The target is a DUF2188 domain-containing protein from Sphingomonadaceae.

Target sequence (residues cited without a prefix): MPTSRNDFHVFRRGLEWAVSLHGVALDVFASQKAALNRAIDAAHQIGMQGSEAQVLLIESNSSPRPQWVFGHHPYPPTA

Starting antibody Fv (heavy chain H: and light chain L:, each numbered sequentially): VH: QVQLVQSGAEVKKPGASVKVSCKAFGYILTRYFTHWVRQAPGQGLEWVGWIKKGSGNTNYAQKFQGRVTMTRDTSISTAYMELSRLRSDDTAVYYCARGMRFLPEIAIWGQGTMVTVSS VL: DIQMTQSPSSVSASVGDRVTIACRASESVDIDLNWYQQRPGKAPQLLIYAAAILLSGVPSRFSGSGSGTDFTLTINSLQPEDFATYYCQQEYGLPWTFGGGTKLEIK

Predicted structure:
């Protein structure tokens, strides 16, 4: 069973916010919220298919930290 | 599949100019950043500048400002770097490179073009 | 310009070793730090971007960490193909600048 952990990374690039998975950039957005929502949507879809998925925020002066974890946080996310 | 193919080695005298070409295969040139990076023999890497995706606006490292011009010809999928008023410390391998999809980080490199400046 | 300082300038290690390479920026570069590998006679290759994100296809024995001014590249269980020079590079400010390189020699 080829099950792998799917960690979506959300991070800032200049005035934009990027989303990547497995080292591949998927898209860029004008706001952090848009990037997080896109990553959560994708992670939820993967989780509904039976794989582990989560969204990690990468920021200066901190380790990557979970913002949303399939099976532990509500979908759609609450404000 | 995706690759950058650069023009051949050049030998120049001090005071001359050189124009290096970089032909892009497998992607649309204007959709990615195009960078130029050089490496003097036995030395490290030095960023020369970029052509920004979309707009084509250029940014050059200050030490090359006034001597370098980066252009692209989208009809033949080719980028160019021209360096003028050459001096011996311009001797280096010059790489063109492409950014990542969506991002400026340098991901795909050409084979390099040796430019030798000697009297 | 933001100066990037790598240490050590060279290191000799055996297959299977763990190697750590340091990179220090002269001012904060946030997480805008990339790592490259350059094998002899070849163009550089991107390994890591955003300080810690491995590019697709890069072996998991490579990892990056740090933010601000202090960054590290770690190679776990060193392999013969890891013989190369490694460069850090900041993209926080223009011009983009590289560290001086760390040459990894495998014995």
């Amino acid at each position: 069973m080829p099950t792998s952990r799917n960690d979506f990374h959300v991070f800032r690039r200049g005035l934009e916010w990027a989303v990547s998975l497995h080292g591949v950039a998927l898209d860029v957005f004008a706001s952090q919220k848009a990037a997080l929502n896109r990553a959560i949507d994708a992670a939820h879809q993967i989780g509904m298919q039976g794989s582990e998925a989560q969204v990690l925020l990468i920021e200066s002066n901190s380790s990557p930290r979970p913002q949303w974890v399939f099976g532990h946080h509500p979908y759609p996310p609450t404000a | 599949q995706v690759q950058l193919v650069q023009s051949g080695a050049e030998v120049k005298k001090p005071g001359a100019s050189v124009k290096v070409s970089c032909k892009a295969f497998g992607y649309i040139l204007t959709r990615y950043f195009t960078h130029w990076v050089r490496q003097a023999p036995g030395q490290g890497l030095e960023w020369v500048g970029w052509i920004k995706k979309g707009s084509g606006n250029t940014n050059y490292a200050q030490k090359f400002q006034g001597r370098v011009t980066m252009t692209r010809d989208t009809s033949i999928s080719t980028a160019y770097m021209e360096l003028s008023r050459l001096r011996s410390d311009d001797t280096a391998v010059y790489y063109c490179a492409r950014g990542m999809r969506f991002l400026p980080e340098i991901a795909i490199w050409g084979q390099g073009t040796m430019v030798t400046v000697s009297s | 310009d933001i100066q990037m300082t790598q240490s050590p300038s060279s290191v000799s290690a055996s297959v299977g070793d763990r190697v750590t390479i340091a990179c220090r920026a002269s001012e904060s570069v946030d997480i805008d730090l990339n790592w490259y590998q350059q094998r002899p006679g070849k163009a550089p290759q991107l390994l890591i971007y955003a300080a810690a994100i491995l590019l697709s296809g890069v072996p998991s024995r490579f990892s990056g960490s740090g933010s601000g001014t202090d960054f590290t590249l770690t190679i776990n269980s060193l392999q013969p193909e890891d013989f190369a020079t490694y460069y850090c590079q900041q993209e926080y400010g223009l011009p983009w600048t590289f560290g001086g390189g760390t040459k990894l020699e495998i014995k």

Every structure and binding outcome here is a computed prediction, not a measurement.

## Variant 1

Relative to the starting design, our first reference, is H:F102Y + L:Y49S a tighter or a looser binder?

Prediction: Looser. In the reference, H:F102 lies against target L26 and D27, while L:Y49 contacts target F11 and hydrogen-bonds to the G23 backbone. The variant cannot be placed reliably on the target. Losing the ring beside F11 is a plausible cause, but this pair alone cannot separate the mutations.

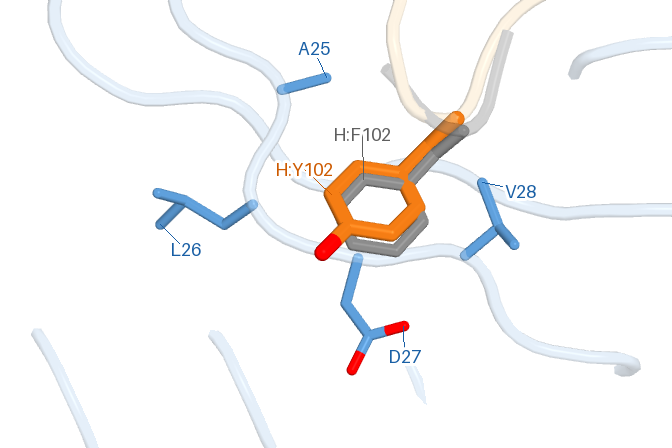
H:F102Y overlaid on the reference pose near target A25, L26, D27 and V28, with the old side chain gray, the new one orange and target residues blue. Throughout, dashed lines are the polar contacts of just the one model drawn; only those that persist from model to model count as bonds in the text.

## Variant 2

Could L:D30N weaken the interaction with the target?

Prediction: Yes, it likely does. L:D30, in CDR-L1, forms a salt bridge with target R12 and a hydrogen bond with S60. With asparagine, no dependable binding geometry emerges. The two side chains have similar shapes, which suggests that the charge matters.

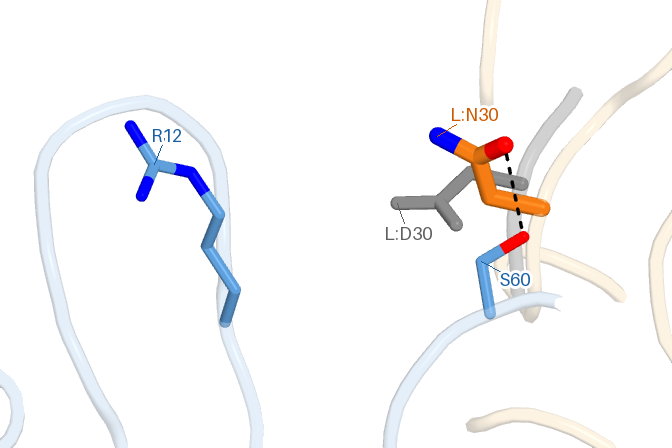
L:D30N beside target R12 and S60.

## Variant 3

Would one anticipate H:E105D to bind less well than the reference?

Prediction: No, one would anticipate far better binding. Both acids form a salt bridge from CDR-H3 to target R13, but only glutamate also packs against it. The shorter aspartate may hold the charge pair with less crowding or less flexibility to give up. This variant becomes the reference.

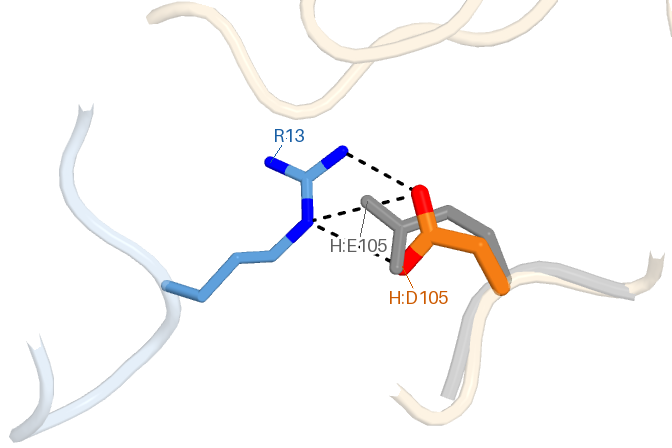
H:E105D beside target R13.

## Variant 4

Is L:Y49F a tighter or a looser binder than the reference?

Prediction: Tighter. This framework ring stays against target F11 and G23 but gives up its hydrogen bonds to S20 and the G23 backbone. Meanwhile, L:S56 gains a backbone-to-backbone hydrogen bond with G23. Removing the hydroxyl may let that target loop settle closer to CDR-L2. The mutation is carried forward.

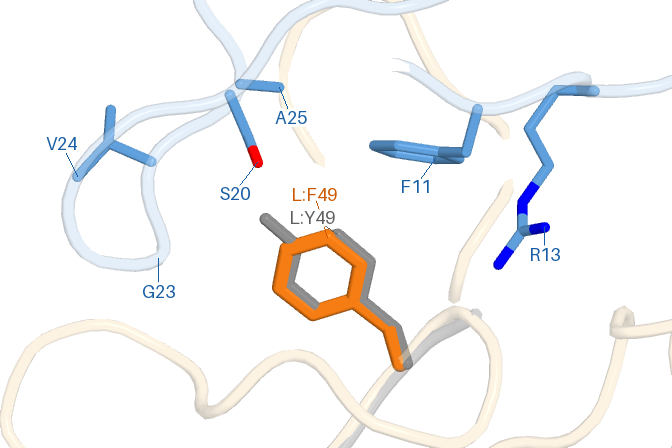
L:Y49F among target F11, S20, G23 and their neighbors.

## Variant 5

Could H:D105R + L:A50S weaken the interaction?

Prediction: Yes, likely by a lot. The reference pairs H:D105 with target R13 and rests L:A50 on F11, whereas the variant's placement is uncertain. Arginine would be expected to repel R13, and serine puts a polar group beside an aromatic ring, so either could contribute.

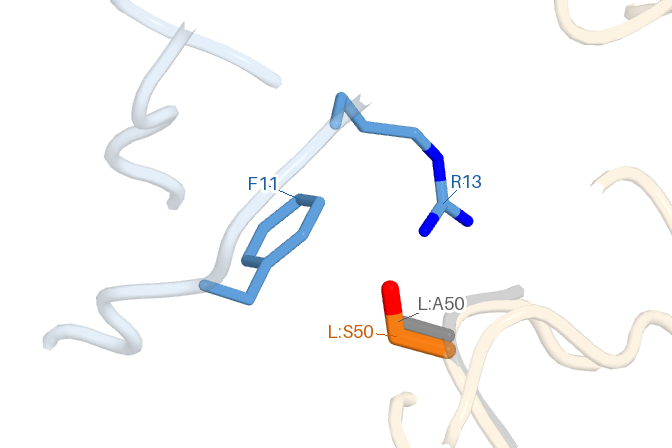
L:A50S overlaid on the reference pose near target F11 and R13.

## Variant 6

Would one anticipate L:E91Q to bind less well than the reference?

Prediction: No, comparable binding is anticipated. L:E91, in CDR-L3, lies along target R13 and forms a salt bridge with it, while glutamine only grazes it. This bridge seems dispensable, perhaps because H:D105 and L:D32 already supply negative charge there. The reference is unchanged.

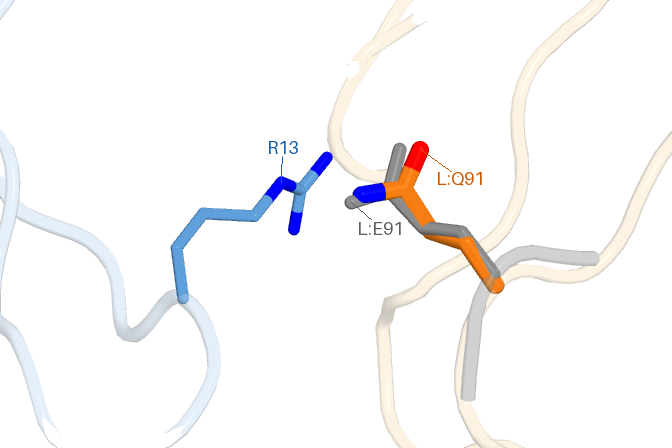
L:E91Q beside target R13.

## Variant 7

Does H:F102Y alone make a tighter or a looser binder?

Prediction: Neither; affinity is about that of the reference. Both rings cover target A25 through V28, and tyrosine adds a hydrogen bond to the L26 backbone without evident benefit. H:F102 stays. The result points to L:Y49S as the liability in variant 1, although the background has since changed.

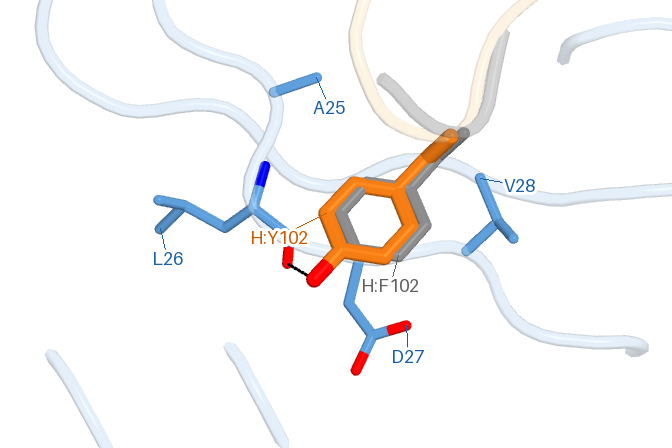
H:F102Y along target A25, L26, D27 and V28.

## Variant 8

Could L:L55Y + L:S56A weaken the interaction?

Prediction: Unlikely; it should strengthen it. In CDR-L2, position L:55 only brushes target G23 with either side chain. L:A56 keeps the backbone hydrogen bond to G23 but loses serine's packing there. These contacts do not explain the gain, and neither mutation can be credited alone. Both join the reference.

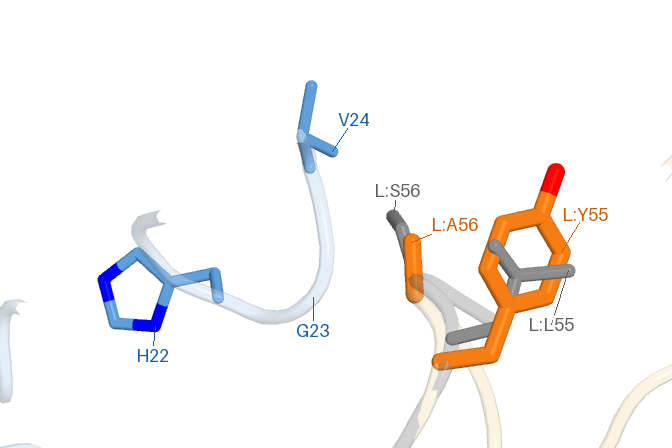
L:L55Y + L:S56A near target H22, G23 and V24.

## Variant 9

Would one anticipate H:L103Y to bind less well than the reference?

Prediction: Yes, much weaker binding is anticipated. H:L103 nestles among target F11, R13, A18 and V28. Tyrosine keeps those neighbors and reaches A25, but packing is lost between L:I31 and target E59 and between L:E91 and R13. The larger ring may push the light chain out of position.

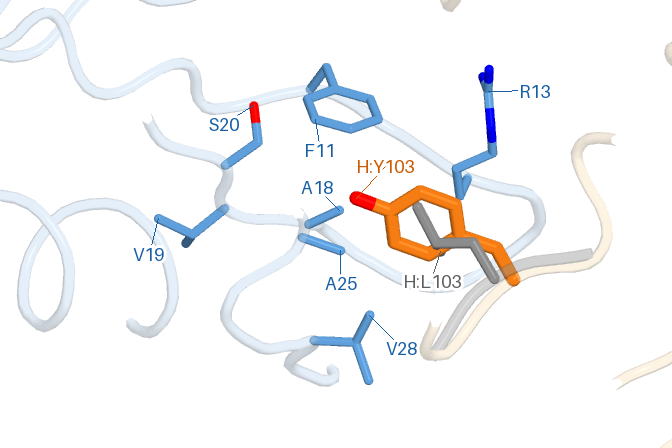
H:L103Y with target residues including F11, R13, A18, A25 and V28.

## Variant 10

Relative to the reference, is L:D30L + L:I53F a tighter or a looser binder?

Prediction: Far looser. Leucine at L:30 replaces a hydrogen bond to target S60 with simple packing, while L:F53 meets the same H9, F11 and I58 as isoleucine. Other contacts shift: H:L103 trades target A18 for A25, H:F102 loses V28, L:I31 loses I58, and L:S67 gains a hydrogen bond to the S60 backbone. Removing the acid may hurt, as in variant 2, and so may the added bulk at L:53.

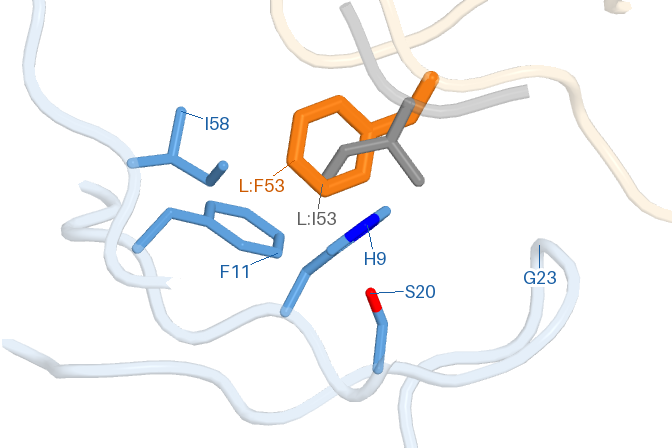
L:I53F with target residues including H9, F11 and I58.

## Variant 11

Could H:D105Y weaken the interaction?

Prediction: Yes, it likely weakens it greatly. Tyrosine leans on target F11 and R13 but cannot form aspartate's salt bridge. R13 gains contact with H:P104 and exchanges its packing against L:E91 for a backbone hydrogen bond, while L:I31 leaves target I58 and E59. Aromatic contact appears a poor substitute for a compact acid here.

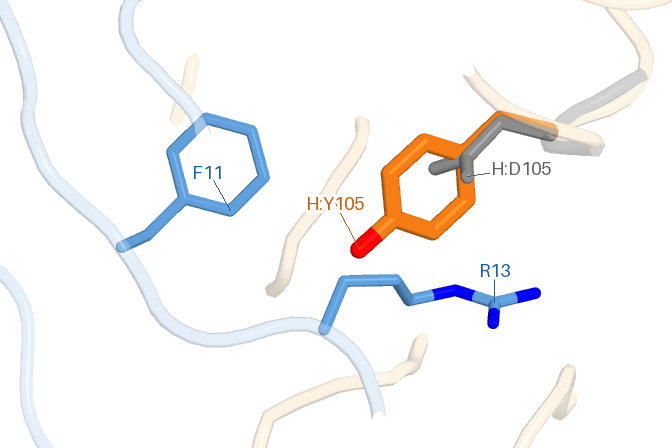
H:D105Y beside target F11 and R13.

## Variant 12

Would one anticipate L:N34E to bind less well than the reference?

Prediction: No, binding should be similar. L:N34, in CDR-L1, hardly reaches target R13, whereas glutamate forms a salt bridge with it. R13 already has several acidic partners, so the cost of desolvating another may cancel the attraction. The mutation is not kept.

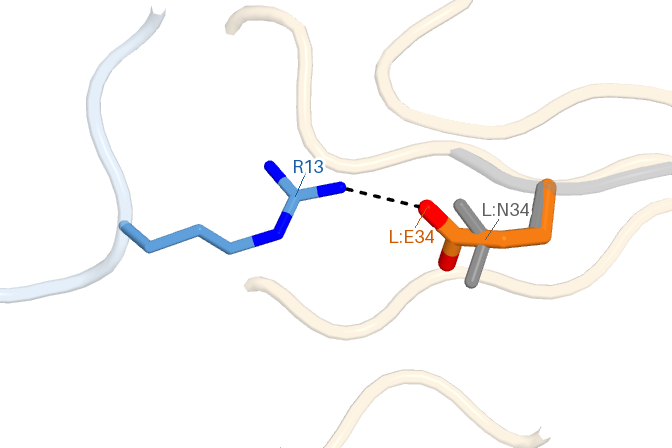
L:N34E beside target R13.

## Variant 13

Is L:I31L + L:F49Y a tighter or a looser binder than the reference?

Prediction: Much looser. Leucine at L:31 retains target I58 and E59 and adds S60. Tyrosine at L:49 restores the hydrogen bonds to S20 and G23, and H:L103 picks up A25, so lost contacts do not explain the result. Reversing variant 4 probably accounts for part of it, and the altered branching at L:31 may add to the cost.

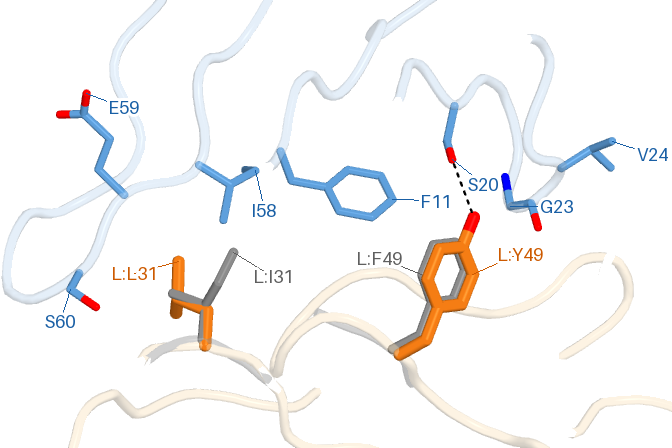
L:I31L + L:F49Y with target residues including F11, S20, G23, I58, E59 and S60.

## Variant 14

Could H:M100A + H:R101Y weaken the interaction?

Prediction: Yes, likely by a wide margin. H:M100 skims target G23 and A25, and alanine makes no lasting contact. Position H:101 stays at the fringe of A25, while H:L103 shifts from target A18 to A25. With so little direct contact at stake, one or both original residues may act by shaping CDR-H3.

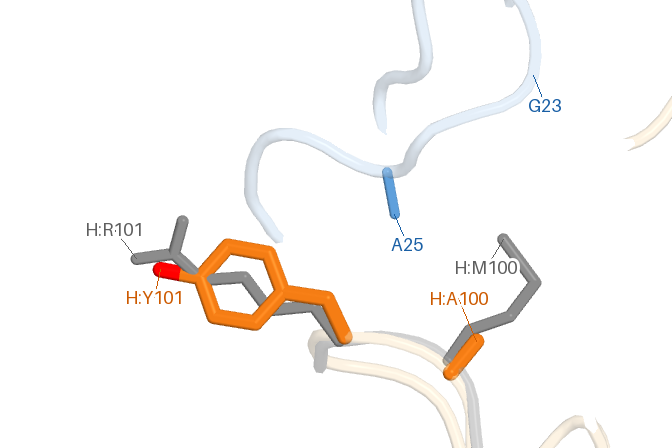
H:M100A + H:R101Y near target G23 and A25.

## Variant 15

Would one anticipate H:L103I + L:E91W to bind less well than the reference?

Prediction: Yes, far weaker binding is anticipated. Both original residues lie against target R13, and the variant finds no convincing fit. Beta-branched isoleucine may sit poorly in leucine's niche, or tryptophan may crowd R13. Given variant 6, losing the charge at L:91 is unlikely to be the whole cause.

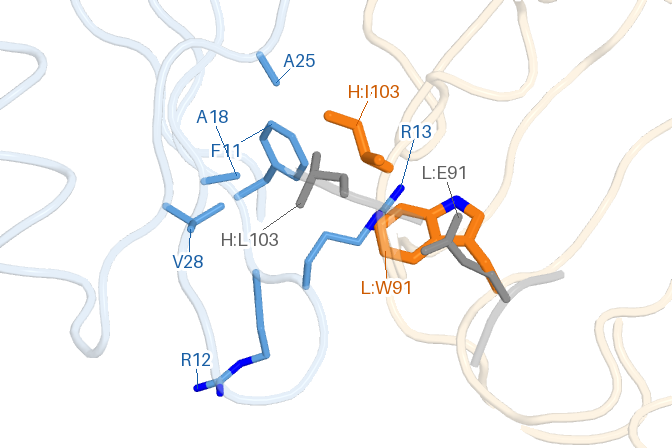
H:L103I + L:E91W overlaid on the reference pose near target F11, R12, R13, A18, A25 and V28.

## Variant 16

Relative to the reference, is H:D105S + L:I31W a tighter or a looser binder?

Prediction: Far looser. The modelled complex is too uncertain to show new contacts. Serine cannot supply the salt bridge to target R13, and tryptophan may be too large for isoleucine's place against I58 and E59. Their shares of the loss are unknown.

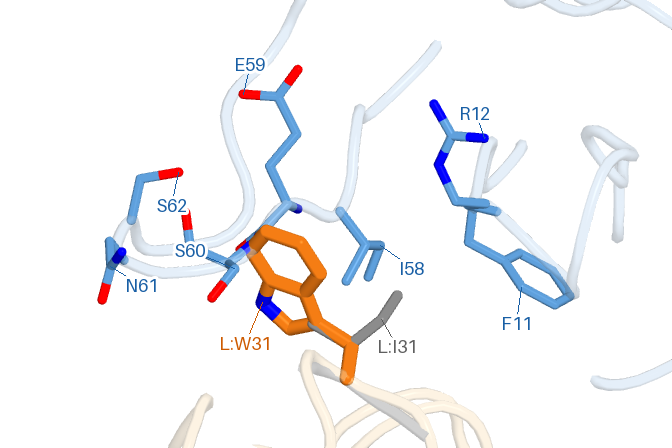
L:I31W overlaid on the reference pose with target residues including R12, I58, E59 and S60.

## The best design and what the target favors

Variant 8 is the best overall. It carries H:E105D + L:Y49F + L:L55Y + L:S56A and is predicted to bind far better than the start, with a confidently modelled interface.

Final sequence: VH: QVQLVQSGAEVKKPGASVKVSCKAFGYILTRYFTHWVRQAPGQGLEWVGWIKKGSGNTNYAQKFQGRVTMTRDTSISTAYMELSRLRSDDTAVYYCARGMRFLPDIAIWGQGTMVTVSS VL: DIQMTQSPSSVSASVGDRVTIACRASESVDIDLNWYQQRPGKAPQLLIFAAAILYAGVPSRFSGSGSGTDFTLTINSLQPEDFATYYCQQEYGLPWTFGGGTKLEIK

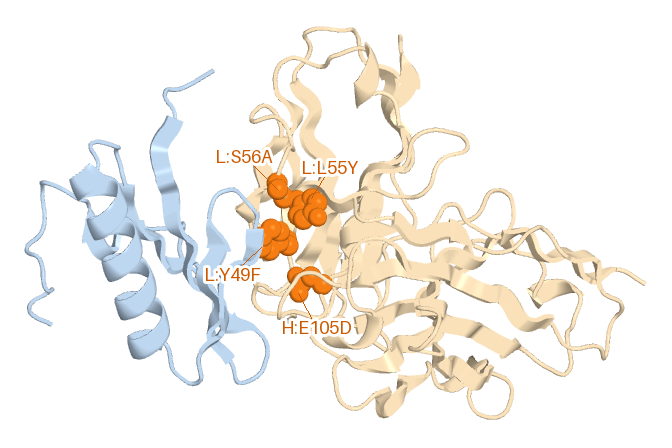
The whole final complex, with the target pale blue, the binder pale orange and side chains that differ from the start as orange spheres.

The predictions favor acids around target R13, above all a short aspartate at H:105, accompanied by L:D32. The charge at L:91 appears optional, and another at L:34 adds no clear benefit. Near target R12 and S60, aspartate is preferred at L:30.

Target F11 is best served by nonpolar neighbors: leucine at H:103 and phenylalanine at L:49, alongside L:A50 and L:I53, which were changed only in pairs. Either phenylalanine or tyrosine at H:102 suits the A25 to V28 strand, and L:I31 covers target I58 and E59. Beside the G23 loop, L:Y55 and L:A56 are favored together.

The predictions argue against removing the acid at H:105, putting tyrosine at H:103, or replacing H:M100 and H:R101 together. They also caution against adding a hydrogen bond or salt bridge for its own sake, since side-chain size and fit appear to matter more on this surface.